# Reading a nanobody interface on a PilZ domain, one replacement at a time

The target, a PilZ domain-containing protein from Methylobacteriaceae: MADWREAVSRGDRPARTPSPKRFRVMQQGRIVLGPEHLLPCIVRDLSPRGASLRLPRPTALPERFDLVIAGHELRTVAVQLRWQRADFAGVTFLPRD

The starting nanobody: QVQLQESGGGLVQPGGSLRLSCAASGSISSYVFMGWYRQPPGKQREWVATIFVDGLLVYADSVKGRFAISRDNAKNTVYLQMNDLKPEDTAVYYCNANNLRTDSWGQGTQVTVSS

The predicted pose of the binder on its target:
Amino acid sequence: MADWREAVSRGDRPARTPSPKRFRVMQQGRIVLGPEHLLPCIVRDLSPRGASLRLPRPTALPERFDLVIAGHELRTVAVQLRWQRADFAGVTFLPRD
Amino acid sequence: QVQLQESGGGLVQPGGSLRLSCAASGSISSYVFMGWYRQPPGKQREWVATIFVDGLLVYADSVKGRFAISRDNAKNTVYLQMNDLKPEDTAVYYCNANNLRTDSWGQGTQVTVSS
């Protein structure tokens, strides 16, 4: 669960948020492709809505997958693949099941 | 759901060391990651360290260079070696295991670092 989404929603403001700035974070990540298939990645930048990732090599990604991000906190998010080019990919965050 | 039991906590002087253990009731290799969190007195639980099933180790900035996470898959146990302990490391330490469907927690072990 991404804690900043919960923190933003604690006030009287509606759940709607403005388009947030992306921050360069360069955090370790893991793309979970199956029970025994983890693909390492670097989370290059991060916003409340999504992230860009660098893969160790060009690898076809499914339309949806789980991403684990090791930043100041350990975060697990479901993501939607939006674009992929060479060893880079862009994703948006989805609600968890 | 796996059951997790922490041990190895105690009272230690600043600069001392402790090794925490987290024994699991089942295979730990079936979890995407396992790790340690801690709850200092009067504060929220905070992340400490994680070991991923593929062997990646990640640490919170406050413990880098002082703490080391490891595992023994044959014993279904994860360890936290804590060196150069400081009063701010005082907390209840919790073991966690996550397979992306379930999030399992132990009951905690107290670590107190005091003069």
């Amino acid at each position: 669960m991404a804690d900043w989404r919960e923190a933003v929603s604690r006030g009287d403001r509606p759940a709607r948020t403005p388009s947030p700035k992306r921050f360069r974070v360069m955090q370790q990540g893991r793309i979970v492709l199956g029970p025994e298939h983890l693909l390492p990645c670097i989370v290059r930048d991060l916003s409340p809505r999504g992230a860009s990732l660098r893969l160790p090599r060009p690898t076809a990604l499914p339309e949806r997958f789980d991403l684990v991000i090791a930043g100041h906190e350990l975060r697990t998010v479901a993501v939607q693949l939006r674009w992929q080019r060479a060893d880079f990919a862009g994703v948006t965050f989805l609600p968890r099941d | 759901q796996v059951q997790l039991q922490e041990s190895g906590g105690g009272l230690v002087q600043p600069g001392g060391s402790l090794r925490l253990s987290c024994a699991a009731s089942g295979s730990i290799s079936s979890y995407v990651f396992m790790g340690w969190y801690r709850q200092p007195p009067g504060k929220q639980r905070e992340w400490v360290a994680t070991i991923f099933v593929d062997g990646l180790l990640v640490y919170a900035d406050s413990v880098k260079g002082r703490f080391a996470i490891s595992r023994d898959n044959a014993k279904n146990t994860v360890y936290l070696q804590m060196n150069d302990l400081k009063p701010e490391d005082t907390a209840v330490y919790y073991c966690n295991a996550n397979n992306l469907r379930t999030d399992s927690w132990g009951q905690g072990t107290q670590v107190t670092v005091s003069s």

The site lay mostly on target strands, where nonpolar V32, L38, V68, A70 and L74 mixed with polar Q28, R30, D66 and T76. Neighboring loops supplied E36, H72, E73 and R96. The nanobody met this surface with all three CDRs and framework residue W47.

All structures and binding outcomes here were computed, and none came from an experiment. Each candidate was built from the best design so far, the incumbent, and compared with it. Numbering runs sequentially along each chain rather than following an antibody scheme.

## 1. L57T

L57T, in CDR2, was predicted to destabilize the complex. The leucine had made no consistent contact with the target, and the threonine variant could not be placed reliably, so the contacts offered no explanation. The starting design remained the incumbent.

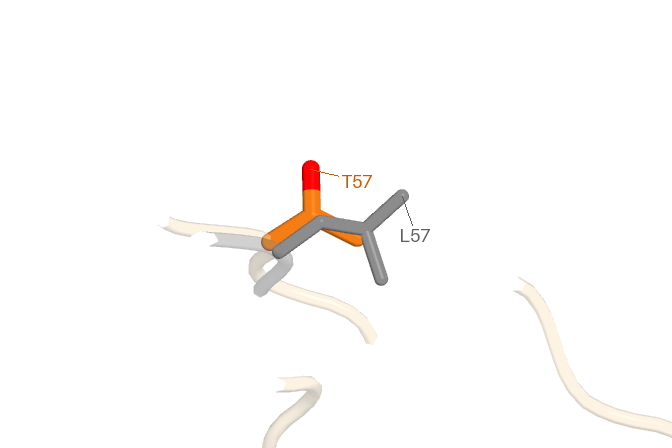
L57T, with the old side chain in gray and the new in orange; target residues, blue in the close-ups, are too distant to appear here. Only one of the repeated predictions is pictured each time, with dashes for its possible hydrogen bonds; the text follows the consensus of the predictions, so the two can differ.

## 2. L56S and L100G

With L56S in CDR2 and L100G in CDR3, the candidate was expected to be a much weaker binder. L56 had rested against target Q28 and R30, and L100 against target V32, D66 and T76. No dependable binding mode emerged. Both replacements removed nonpolar surface, and glycine may also have loosened CDR3.

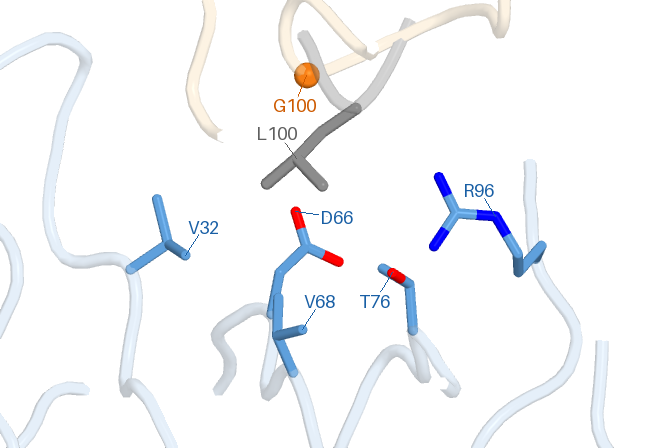
L100G, overlaid on the earlier design's pose, with target V32, D66, V68, T76 and R96.

## 3. F33S

The CDR1 replacement F33S was predicted to destabilize the complex severely. The phenylalanine ring had covered target V68 and L74, while the serine variant's placement was uncertain. A small polar side chain probably left that hydrophobic patch poorly covered.

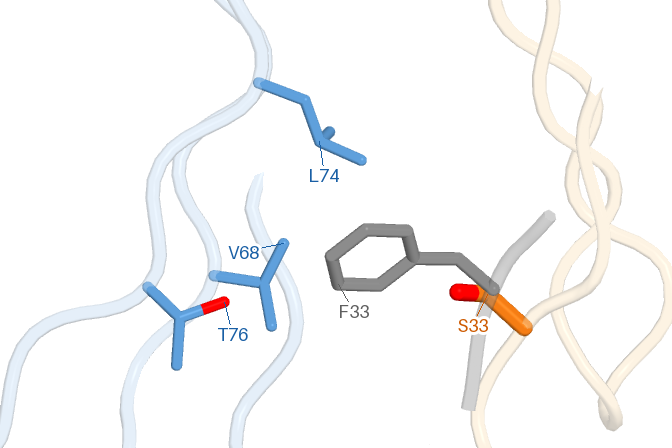
F33S beside target V68, L74 and T76.

## 4. L56S and L100V

Pairing L56S with L100V gave what was expected to be a much stronger binder, and it became the incumbent. S56 traded leucine's contacts with target Q28 and R30 for a hydrogen bond to R30, a natural partner for a hydroxyl. V100 kept target V32 and D66 but gave up T76.

The surroundings shifted too. Binder V32 gained contact with target V32, V53 with target E36, and V58 with target Q28. Meanwhile, binder W47, F52 and D54 lost their packing against target H72, L74 and R30, respectively.

Neither replacement could claim the gain alone. However, this candidate differed from candidate 2 only at position 100, so alongside S56, valine was clearly favored over glycine.

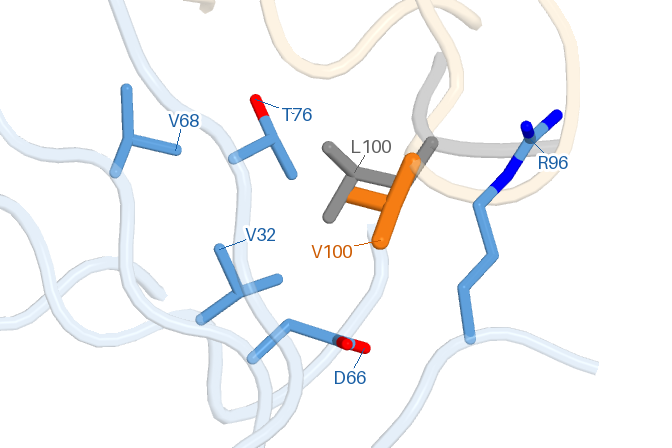
L100V among target V32, D66, V68, T76 and R96.

## 5. S29Y and V58F

S29Y in CDR1 and V58F in CDR2 were together predicted to destabilize the complex sharply. S29 had only grazed target E36, whereas V58 had sat against target Q28 and A70. The variant found no trustworthy position. Either new ring might have crowded the interface.

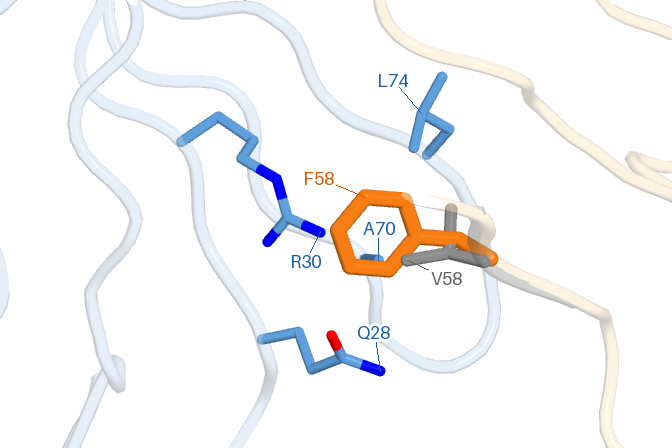
V58F, overlaid on the earlier design's pose, with target Q28, R30, A70 and L74.

## 6. S56E and R101T

A much weaker binder was expected from S56E with the CDR3 replacement R101T. S56 had hydrogen-bonded to target R30, while R101 had no lasting target contact. Glutamate can pair with arginine in principle, but no reliable complex emerged to support that. Its length may have been awkward, although R101T could also have been responsible.

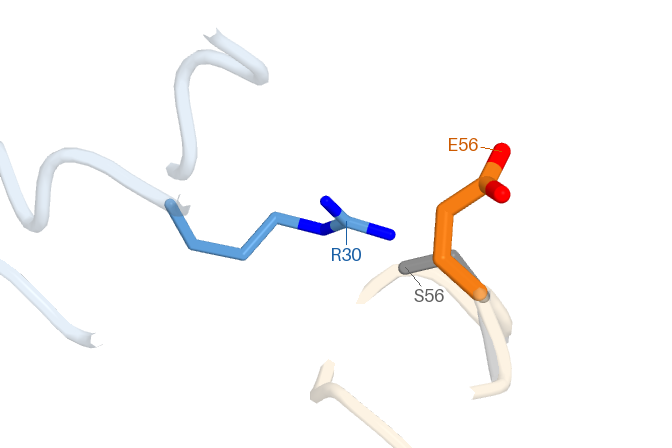
S56E, overlaid on the earlier design's pose, with target R30.

## 7. V58I

V58I was predicted to destabilize the complex substantially. Isoleucine kept the contact with target Q28 but lost A70. Elsewhere, binder V100 picked up target T76, and the two chains' V32 residues parted. One extra methylene may have been enough to shift the nanobody, suggesting a tight fit here.

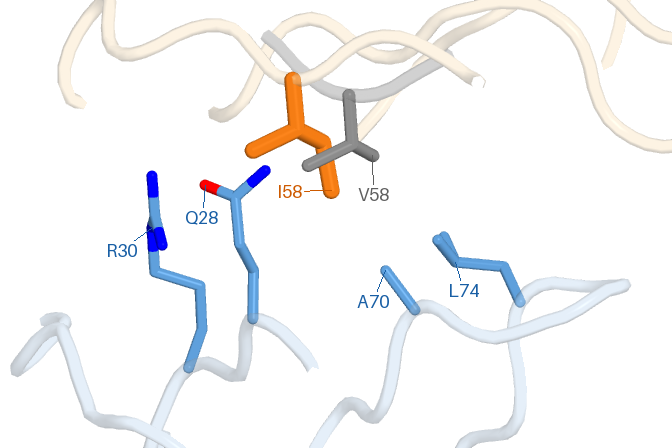
V58I near target Q28, R30, A70 and L74.

## 8. L57T

L57T, now alongside S56 and V100, was predicted to stabilize the complex and joined the incumbent. Leucine and threonine both just brushed target Q28 and R30, so the contacts did not explain the gain. The same replacement had lost ground in candidate 1, suggesting that its effect depended on the surrounding sequence.

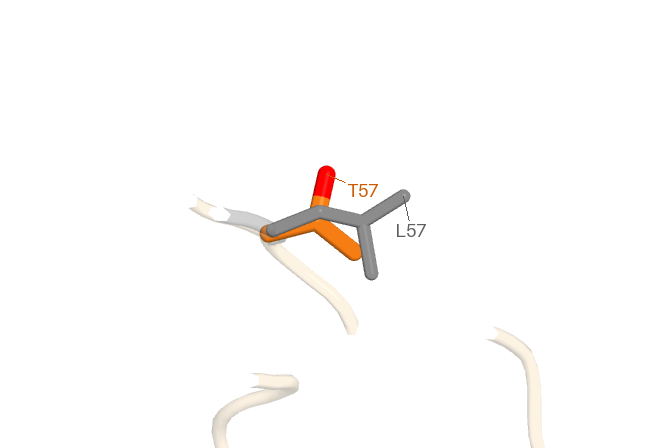
L57T, with no target residue near enough to be drawn.

## 9. F33V

The F33V candidate was expected to be a far weaker binder. With the ring that had lain across target V68 and L74 gone, its placement became uncertain. Valine is nonpolar but short, so hydrophobicity alone was apparently insufficient.

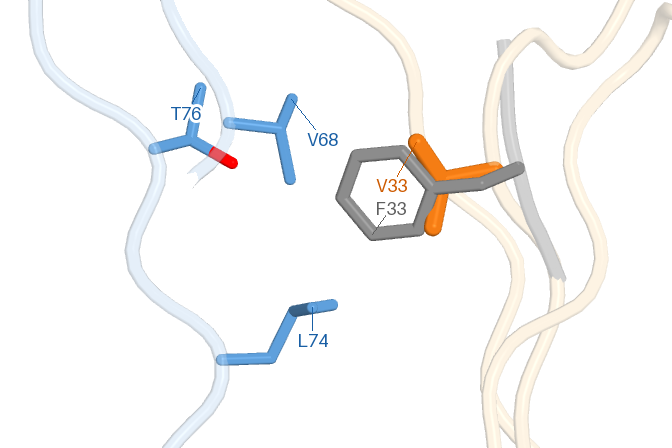
F33V, overlaid on the earlier design's pose, with target V68, L74 and T76.

## 10. F52V and V53I

Making F52V and V53I together in CDR2 was predicted to destabilize the complex heavily. F52 had spanned target R30, L38 and V68, with V53 also touching L38. No convincing arrangement replaced those contacts. Losing the broad ring was a plausible cause, but the two effects could not be separated.

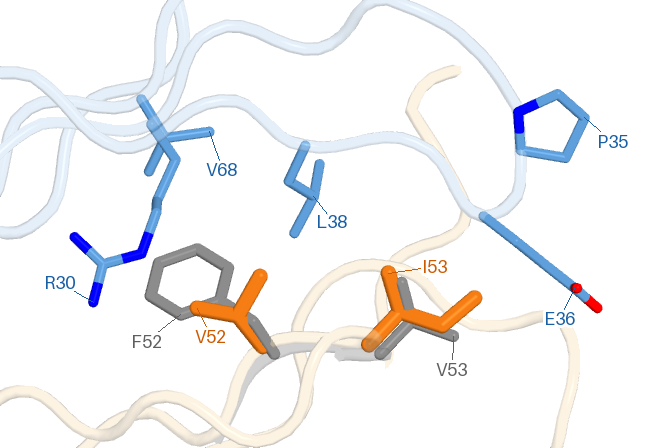
F52V and V53I, overlaid on the earlier design's pose, with target R30, P35, E36, L38 and V68.

## 11. F33I and F52R

F33I plus F52R produced what was expected to be a much weaker binder. These phenylalanines had flanked target V68, with F33 also reaching target L74 and F52 reaching R30 and L38. The variant could not be positioned with confidence. It lacked both rings, and its arginine may have brought positive charge too close to target R30.

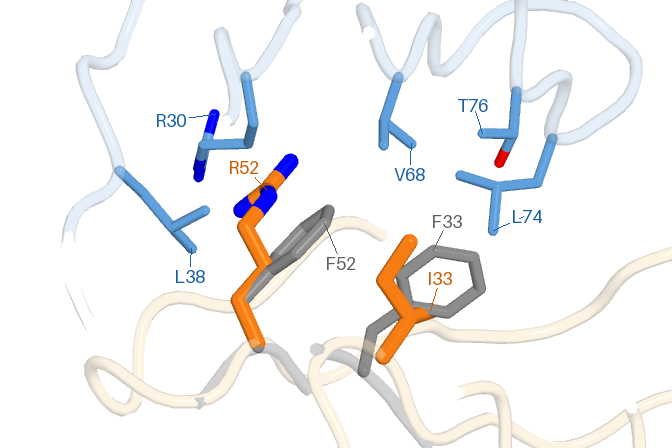
F33I and F52R, overlaid on the earlier design's pose, with target R30, L38, V68, L74 and T76.

## 12. F33W and V58G

A large destabilization was predicted for F33W with V58G. Nothing dependable took the place of F33's contacts with target V68 and L74, or V58's with target Q28 and A70. Tryptophan may have overfilled one spot, glycine may have left a gap at the other, or both.

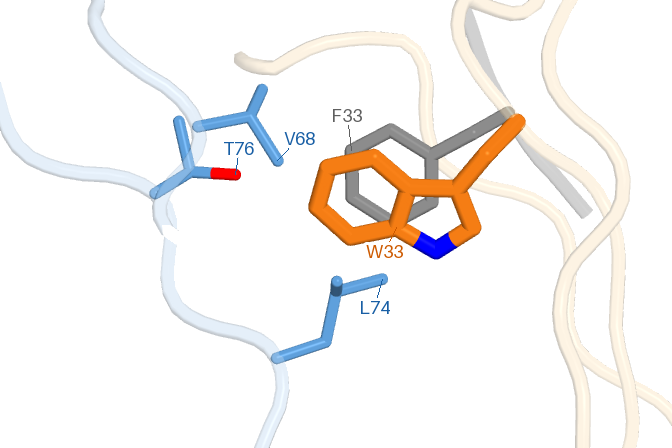
F33W beside target V68, L74 and T76.

## 13. D54N and S56P

The CDR2 pair D54N and S56P was expected to make a far weaker binder. D54 had leaned on target L38 and S56 had hydrogen-bonded to target R30; the variant's binding mode was unresolved. Proline removed the hydroxyl and constrained the backbone, while asparagine removed a negative charge near R30. Either could have mattered.

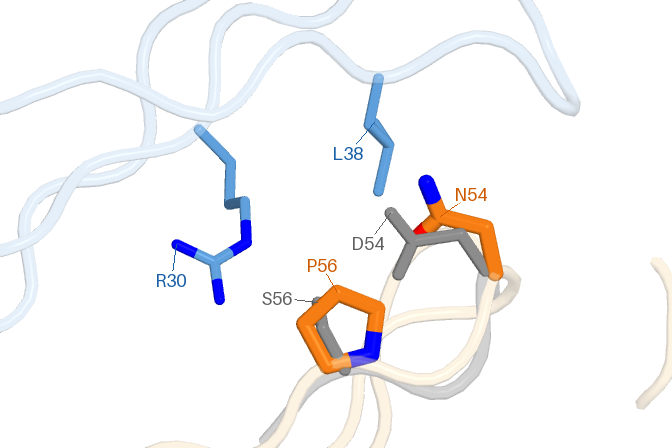
S56P and D54N, overlaid on the earlier design's pose, with target R30 and L38.

## 14. V53Q

V53Q was predicted to destabilize the complex greatly. Valine had made a compact nonpolar contact with target L38, and the glutamine variant had no reliable placement. A longer, polar side chain was probably a poor partner for that leucine.

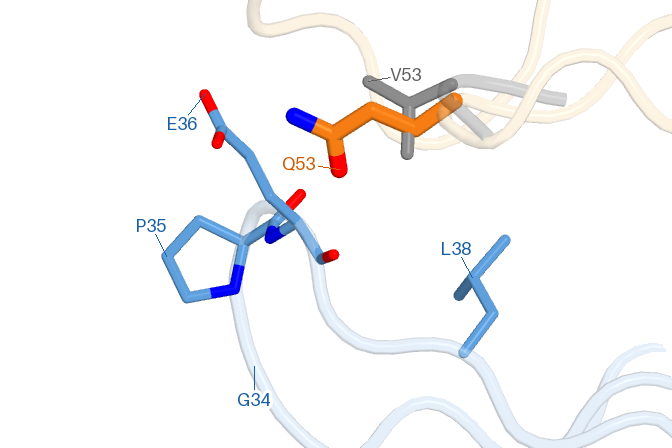
V53Q, overlaid on the earlier design's pose, with target G34, P35, E36 and L38.

## 15. F33Y and T50Y

With F33Y and the CDR2 replacement T50Y, the candidate was expected to be a much weaker binder. Y33 kept target V68 and L74 and added a hydrogen bond to target T76. Y50 touched target L74 as threonine had, and binder W47 gained a hydrogen bond to the backbone of target G71. These contacts did not explain the loss, though crowding around L74 was one possibility.

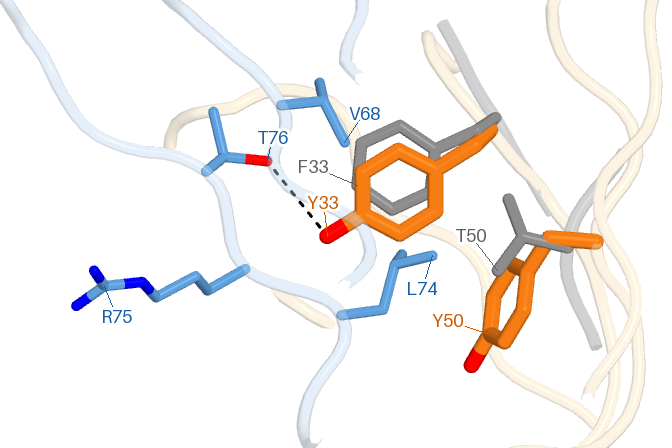
F33Y and T50Y near target V68, L74, R75 and T76.

## 16. T57R and V58Y

T57R combined with V58Y was predicted to destabilize the complex badly. T57 had only skimmed target Q28 and R30, while V58 had fitted against target Q28 and A70. The new complex was poorly defined. Tyrosine may have been too bulky, and arginine may have been repelled by target R30.

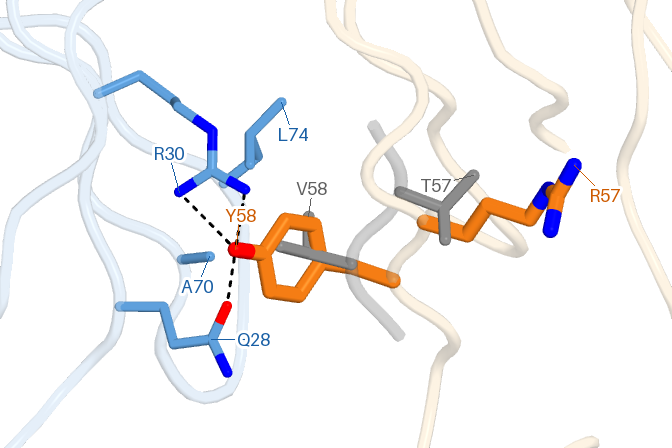
V58Y and T57R near target Q28, R30, A70 and L74.

## 17. S56F

S56F was expected to give a far weaker binder. The ring lay against target Q28 and R30, much as the original leucine had, replacing serine's hydrogen bond to R30. Several starting contacts returned: binder V32 with target L38, F52 with target L74, and the salt bridge from binder D54 to target R30. Binder V58 lost target Q28. Bulk at 56 seemed to restore the earlier, less favorable seating, salt bridge notwithstanding.

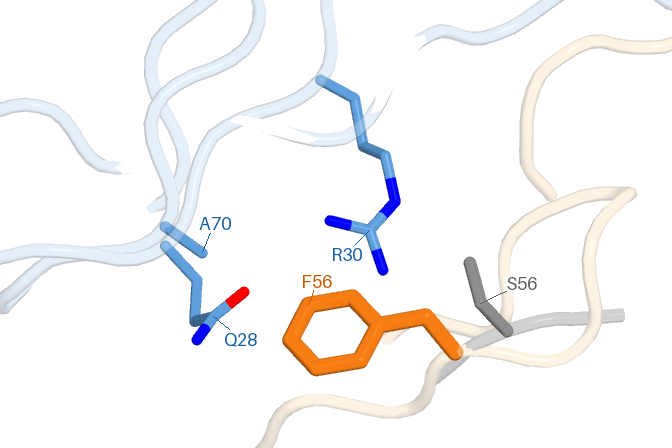
S56F beside target Q28, R30 and A70.

## The final design

Candidate 8 was the best overall. It carried L56S, L57T and L100V and was expected to be a much stronger binder than the start, with a confidently modelled interface.

Its sequence: QVQLQESGGGLVQPGGSLRLSCAASGSISSYVFMGWYRQPPGKQREWVATIFVDGSTVYADSVKGRFAISRDNAKNTVYLQMNDLKPEDTAVYYCNANNVRTDSWGQGTQVTVSS

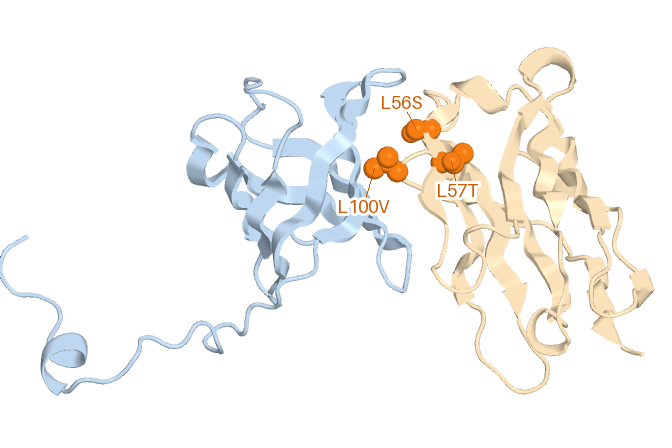
The final complex, with the target in pale blue, the binder in pale orange and the side chains that differ from the start as orange spheres.

## What this target wants

The predictions favored a closely fitted nonpolar core. Binder F33 covered target V68 and L74, F52 spanned target R30, L38 and V68, and W47 lay against target A70, E73 and L74, with T50 also touching L74. Both phenylalanines looked worth keeping, although F52 was only ever replaced in combination.

Around that core, compact side chains were favored: V53 against target L38, V58 against target Q28 and A70, and a small hydroxyl at 56 to hydrogen-bond with target R30. In the final model, V100 touched target D66 and made a backbone hydrogen bond to target R96. Threonine at 57 helped only once S56 and V100 were present.

The predictions argued against shrinking F33, making 53 long and polar, enlarging 56 or 58, and putting glycine at 100. Extra hydrogen bonds or a salt bridge were not enough to make a candidate a stronger predicted binder.